Reshaping a helical minibinder against an NAD(P)H-dependent oxidoreductase

The starting design is a 64-residue minibinder whose three helices and adjoining loops sit against a loop-rich patch of an NAD(P)H-dependent oxidoreductase.

Target: MTVHPLRLVVLTRNLEPGRFGTAVTRWFAREVERSDEFKLDLIDLSAVPLTDLPPRIADADAVIIVTAEYNHAYPGDVKTAIDAVRRPWYAKPVGFVVYGGRSGGLRAAEQLRLVFGELHAVTIRDSLGFREEDFTDAGEPADPTTNAAAAAMLRQLAWWARPLRDARADTPYPE

Starting binder: MTDEEFVRLLRELAPKEPTSKYARRALELAREIERDGPNLSPETRRRYDETYERLKRDFPEKFA

The binder's Leu13, Glu17 and Phe59 gather around the target loop containing Pro17 and Arg19. Its second helix reaches the target's Phe20, Glu132 and Asp137, while its third runs past Asp137, Ala138 and Arg30. All structures and binding outcomes here come from prediction, and none has been measured. Each variant is built on the best design so far, the incumbent, and compared with it.

Would T51I/D58E disrupt binding to the target? No, it is predicted to enhance binding. On the binder's third helix, Ile51 packs against the target's Asp137, which threonine only grazed. Asp58 had lain against the target's Arg26 and paired with Arg30, whereas the longer Glu58 rests on Pro17 and Thr22 and hydrogen-bonds to the Gly18 backbone. Closer packing may outweigh the lost charge pairing. Both replacements carry forward.

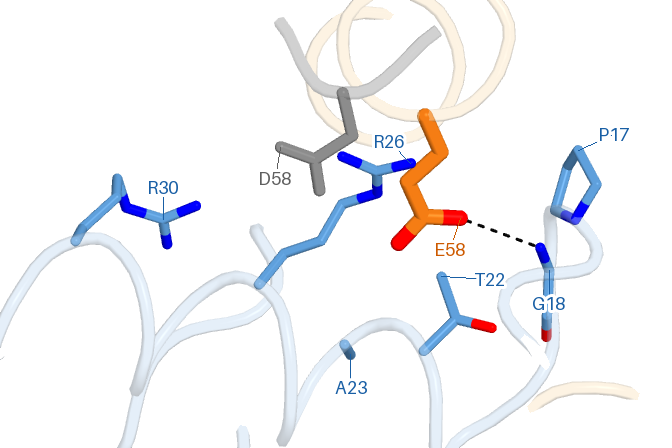
D58E near the target's Pro17, Gly18, Thr22, Arg26 and Arg30, with the old side chain gray, the new one orange and target residues blue. In every panel, a dashed line is a polar contact in that particular model; the text follows the consensus of the predictions, so the two can differ.

Does K16R/E50A/F59A outperform the incumbent? Yes, in the prediction it does. Arg16, on the binder's first helix, forms a salt bridge with the target's Glu16, which lysine hardly reached. Ala50 keeps glutamate's packing on the target's Asp137 and Ala138 without putting one negative charge beside another, and Ala59 still touches Pro17. Better charge matching is a plausible explanation, and all three replacements stay.

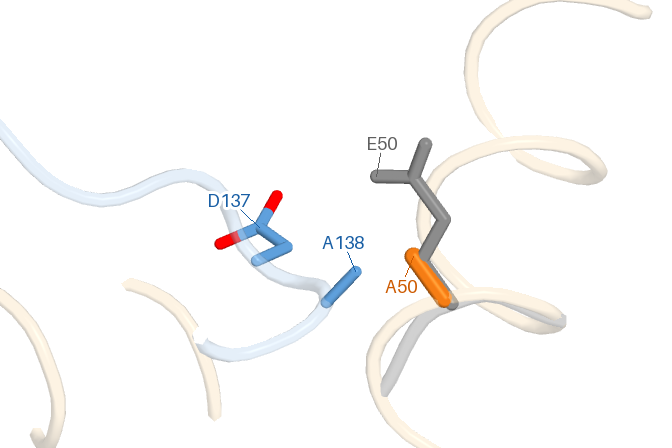
E50A beside the target's Asp137 and Ala138.

What does E17D/L55Q do to complex formation? It is predicted to disfavor it strongly. The binder's Glu17 had a salt bridge with the target's Arg19 and a hydrogen bond to the Phe20 backbone, but the shorter aspartate holds no lasting contact. Polar Gln55 only brushes the target's Pro17, where leucine packed. The binder shifts, and its Leu13 and Tyr22 lose their packing too.

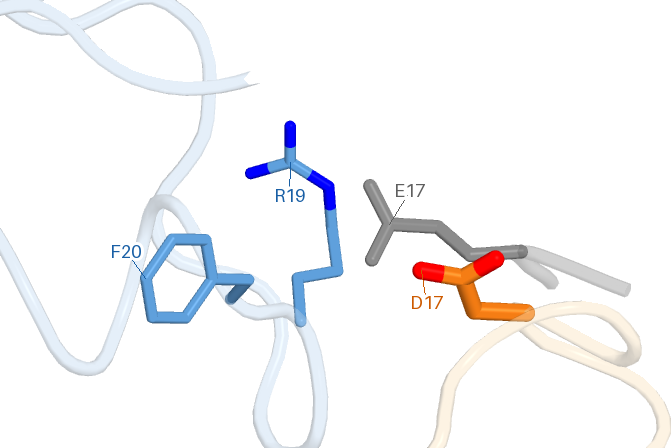
E17D with the target's Arg19 and Phe20.

Is L13M/R25I bad news for the binder? Yes, predicted binding is worse. Met13 lies on the target's Pro17 as leucine did, but Ile25, on the binder's second helix, gives up the salt bridge to the target's Asp137. A hydrocarbon side chain cannot balance that charge, making this the likelier cause.

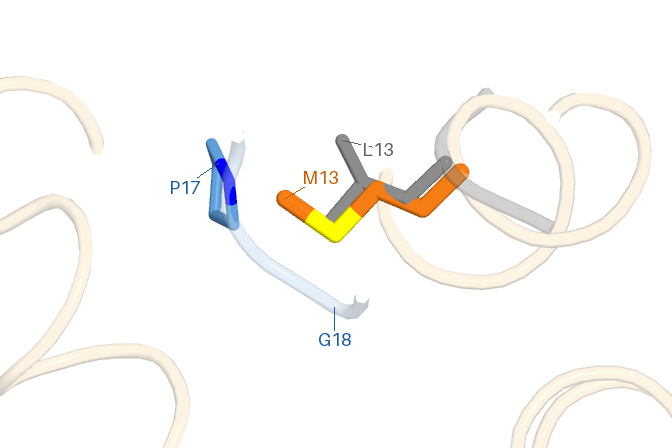
L13M next to the target's Pro17 and Gly18.

Is K21M/R54E better, worse or the same? Much worse, with no reliable bound arrangement predicted. The binder's Lys21 had rested against the target's Glu132 and Glu133, while Arg54 hydrogen-bonded to the Asp137 backbone and lay along Ala138 and Gly139. Removing positive charges and adding a negative one probably suits this acidic surface poorly.

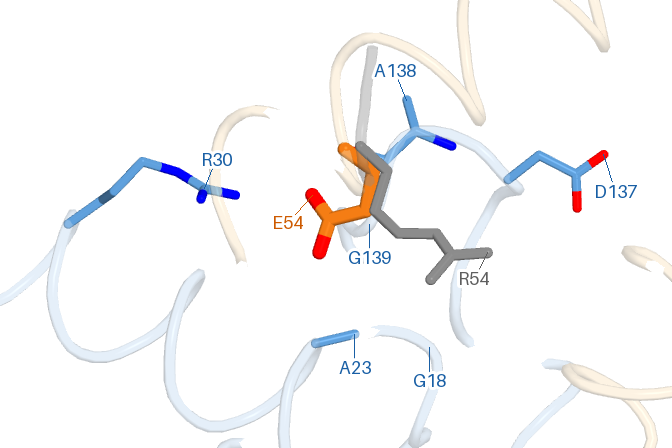
R54E with the target's Asp137, Ala138, Gly139 and neighbors.

Would R47K/A50D/R54P disrupt binding? Yes, severely: the prediction finds no convincing placement. The binder's Arg47 was only marginally in contact, but Asp50 returns a negative charge to the position beside the target's Asp137. Pro54 removes arginine's hydrogen bond and may distort the third helix. Either could be enough.

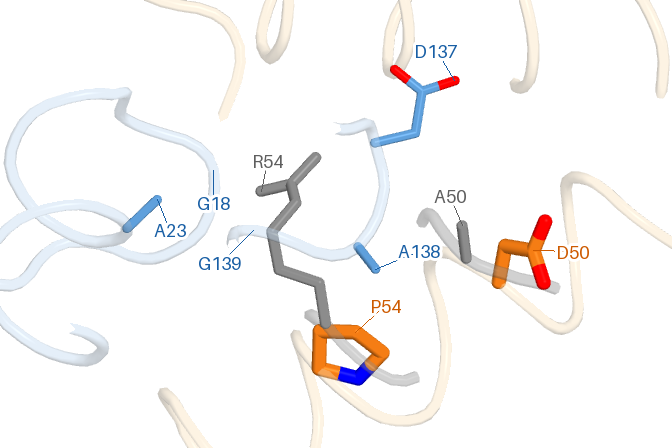
R54P and A50D near the target's Asp137, Ala138 and Gly139.

Does L13Y/S20T outperform the incumbent? No, it is predicted to underperform badly. The binder's Tyr13 still packs on the target's Pro17, but Thr20 loses the hydrogen bond that serine made to the target's Glu132. Threonine's extra methyl group may misalign its hydroxyl in this binder loop, or the tyrosine may be too bulky.

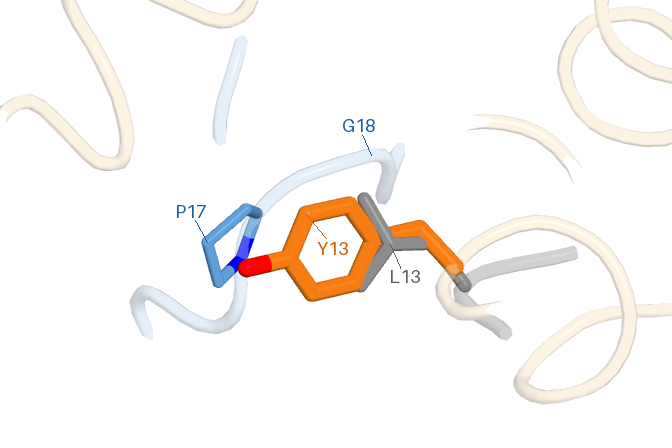
L13Y beside the target's Pro17 and Gly18.

How does E17L/Y22H affect complex formation? The prediction strongly disfavors it. The binder's Leu17 touches the target's Gly18 but cannot make glutamate's polar bonds to Arg19 and Phe20. The binder's His22 still meets Phe20, yet lacks tyrosine's packing on Ala23 and its hydrogen bond to the Thr136 backbone. Neighboring contacts rearrange, and new ones from the binder's Pro18 and Thr19 apparently fail to compensate.

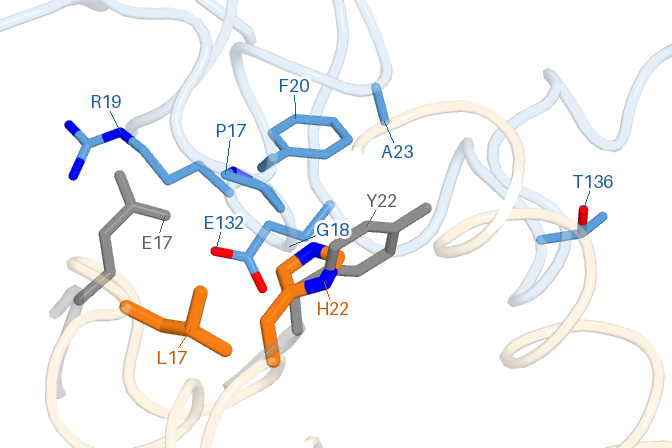
Y22H and E17L among the target's Gly18, Arg19, Phe20, Ala23, Glu132 and Thr136.

Is K21R/E58Y bad news? It is neither good nor bad, as predicted binding is about the same. The binder's Arg21 preserves lysine's charge and its contacts with the target's Glu132 and Glu133. Tyr58 loses the hydrogen bond to the target's Gly18 but spreads across Pro17, Thr22, Ala23 and Arg26, perhaps an even trade. The incumbent stays.

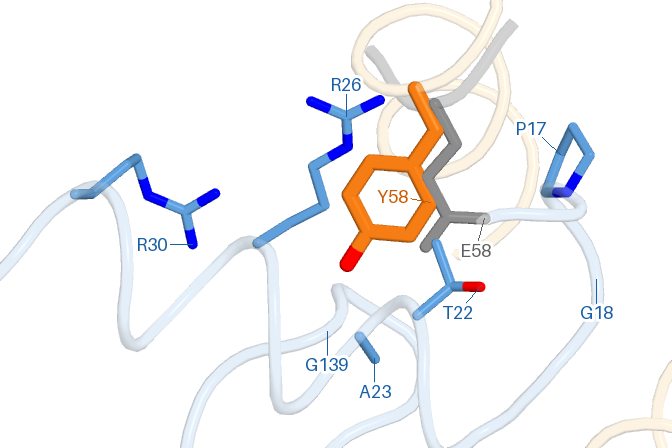
E58Y with the target's Pro17, Gly18, Thr22, Ala23 and Arg26.

Is R57K/E58Y better, worse or the same? Far worse, and no dependable complex is predicted. The binder's Arg57 had hydrogen-bonded to the target's Ala138 backbone, despite sitting near the positive Arg30. Since Tyr58 was just tolerated, suspicion falls on lysine, which may not reproduce that bond. The earlier variant also carried Arg21, however, so the comparison is imperfect.

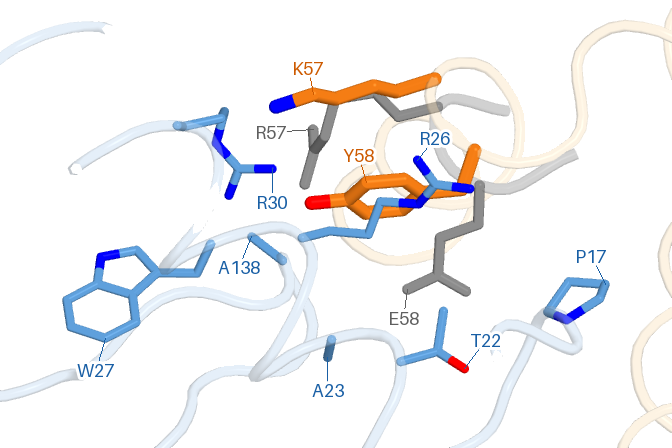
E58Y and R57K laid onto the earlier design's pose, near the target's Pro17, Thr22, Arg26, Arg30 and Ala138.

Would Y22F/L55Y/A59F disrupt binding? Yes, it is expected to weaken it. The binder's Phe22 keeps its ring against the target's Phe20 and Ala23 and adds Phe135, but has no hydroxyl for the Thr136 backbone. Tyr55 moves from the target's Pro17 to Gly18, while Phe59 touches Pro17 as alanine did. The extra bulk seems not to repay the missing hydrogen bond.

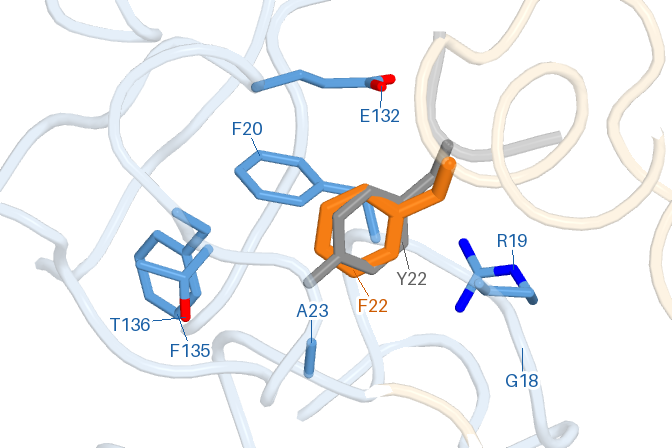
Y22F among the target's Phe20, Ala23, Glu132, Phe135 and Thr136.

Does R47E/I51L/R54H outperform the incumbent? No, it falls far behind, without a credible predicted pose. All three positions on the binder's third helix faced the target's Asp137. Glu47 brings a like charge, Leu51 changes the packing shape, and His54 is shorter than arginine and mostly uncharged. Their effects cannot be separated.

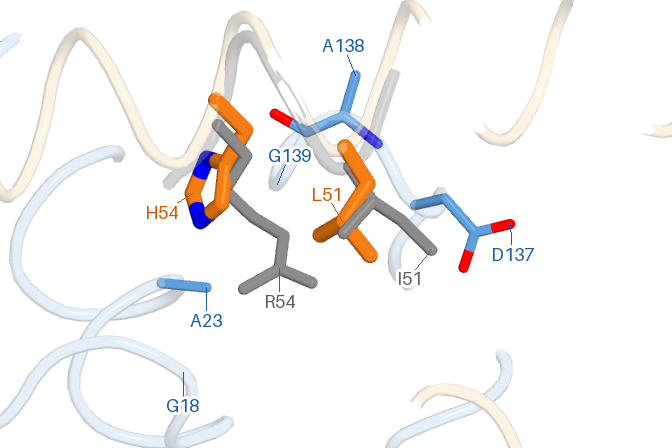
R54H and I51L laid onto the earlier design's pose, near the target's Asp137, Ala138 and Gly139.

What does E17Y/K62R do to complex formation? It is predicted to favor it. The binder's Tyr17 gives up glutamate's salt bridge to the target's Arg19 and its bond to Phe20, but packs against Gly18 and Arg19 and hydrogen-bonds to Glu16. Tyrosine combines reach, a broad face and a polar tip, which neither aspartate nor leucine offered. The binder's Arg62 makes no persistent contact, whereas lysine grazed Pro17, so its contribution is unclear. Both join the incumbent.

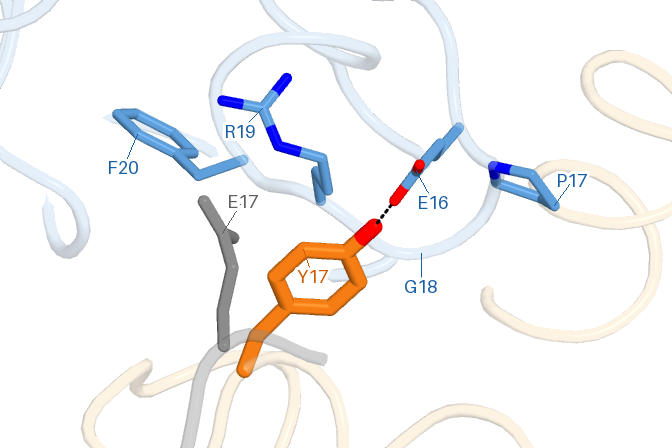
E17Y along the target's Glu16, Pro17, Gly18, Arg19 and Phe20.

Is R16K/R25Q bad news? Yes, very bad for predicted binding. The binder's Lys16 retains the salt bridge with the target's Glu16, while Gln25 exchanges arginine's packing and salt bridge at Asp137 for a hydrogen bond. This suggests that Asp137 wants a charged partner, although the lysine may share responsibility.

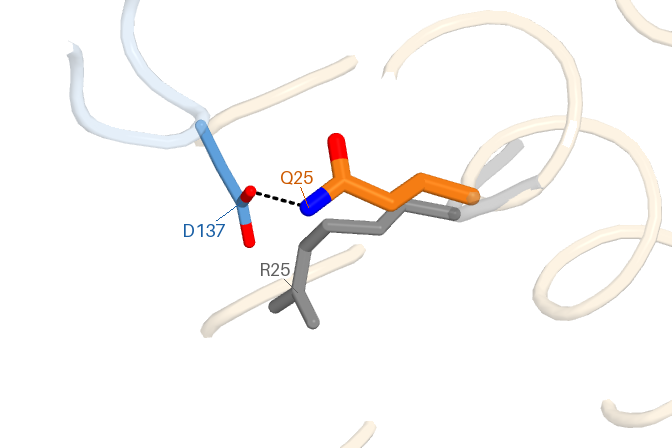
R25Q beside the target's Asp137.

Is Y17V/R47A/E58F better, worse or the same? Much worse, as the prediction cannot place the binder with confidence. Its Val17 cannot make tyrosine's hydrogen bond to the target's Glu16, and Phe58 cannot make glutamate's to Gly18. Ala47 removes a positive charge near the target's Asp137. The combined loss of polar groups may be too much.

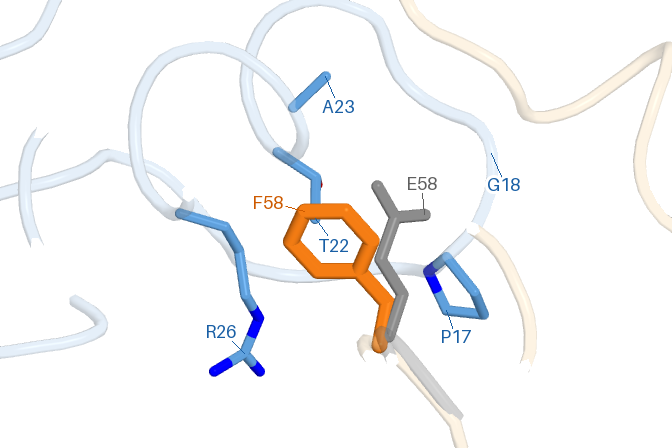
E58F laid onto the earlier design's pose, with the target's Pro17, Gly18, Thr22, Ala23 and Arg26.

Would L13Y/R25I disrupt binding? Yes, a large loss is predicted. The binder's Tyr13 and Ile25 still pack on the target's Pro17 and Asp137 respectively, but the salt bridge to Asp137 is gone again. Both variants containing Tyr13 fare very poorly, which hints at a cost that its contacts do not explain.

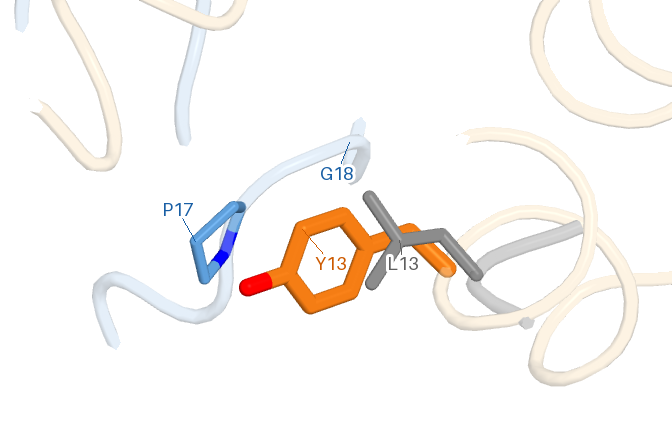
L13Y with the target's Pro17 and Gly18.

Does K21R/E58V outperform the incumbent? No, it is far behind, with no trustworthy pose predicted. Arg21, at the binder position facing the target's Glu132, was tolerated in an earlier background, so Val58 is the stronger suspect. Short, branched valine offers neither glutamate's hydrogen bond to the target's Gly18 nor tyrosine's broad coverage of Pro17 and Thr22.

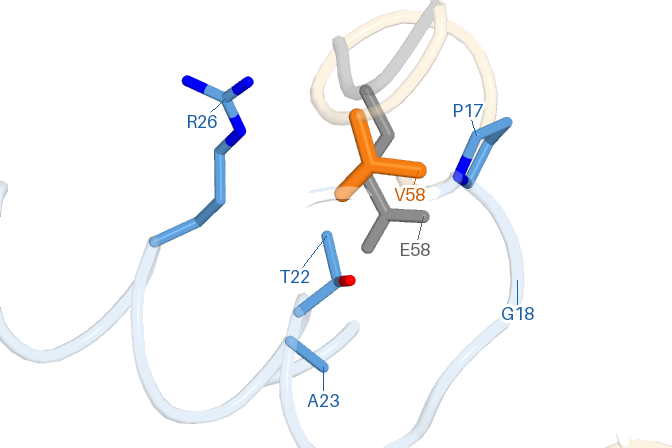
E58V laid onto the earlier design's pose, near the target's Pro17, Gly18, Thr22, Ala23 and Arg26.

How does R16Y/A50N/R54V affect complex formation? It is predicted to be strongly disfavored. The binder's Tyr16 loses the salt bridge to the target's Glu16, while Asn50 packs much as alanine did. Val54 still touches the target's Ala138 but loses Gly139 and the hydrogen bond to Asp137, and the binder's Tyr22 lets go of Thr136. Several polar anchors disappear together, which probably explains the drop.

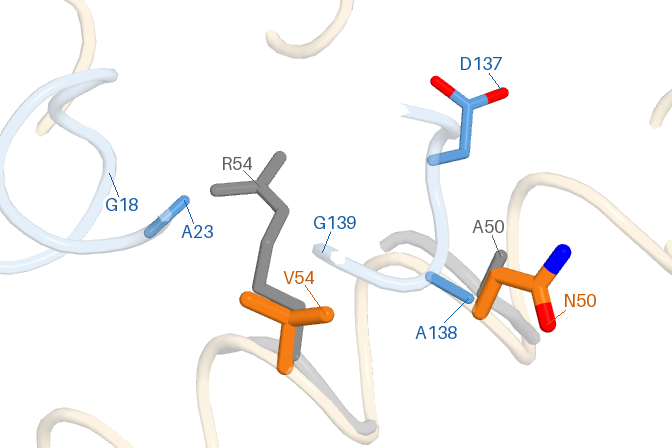
R54V and A50N near the target's Asp137, Ala138 and Gly139.

The best design overall carries K16R/E17Y/E50A/T51I/D58E/F59A/K62R. It is predicted to bind far better than the starting design, with a confidently modelled interface.

Final binder: MTDEEFVRLLRELAPRYPTSKYARRALELAREIERDGPNLSPETRRRYDAIYERLKREAPERFA

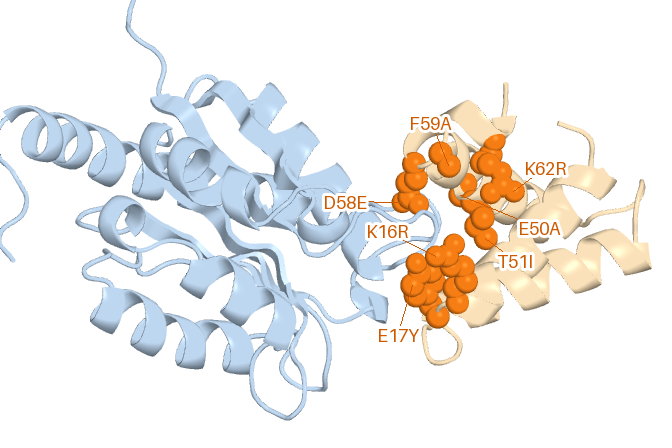
The whole final complex, with the target pale blue, the binder pale orange and side chains that differ from the start shown as orange spheres.

Because replacements always came in groups, the lessons for single positions are inferences. Along the target's acidic stretch from Glu132 to Asp137, the predictions favor positive side chains and hydrogen bonding. The binder's Arg25 pairs with Asp137, Arg54 and Arg57 hold the Asp137 and Ala138 backbone, and Ser20 and a lysine or arginine at 21 meet Glu132. Small, neutral Ala50 and hydrophobic Ile51 fit beside Asp137, while the binder's Tyr22 uses its ring on Phe20 and Ala23 and its hydroxyl on Thr136.

Around the target's Pro17, the predictions favor modest hydrophobic side chains: the binder's Leu13, Leu55 and Ala59. Its Arg16 and Tyr17 engage the target's Glu16, and position 58 needs reach, best supplied by glutamate, with tyrosine tolerated in one combination. The changes to avoid are acidic side chains near the target's Asp137, short ones at binder positions 17 and 58, tyrosine at 13, and replacement of the binder's Tyr22, Arg25, Arg54 or Arg57.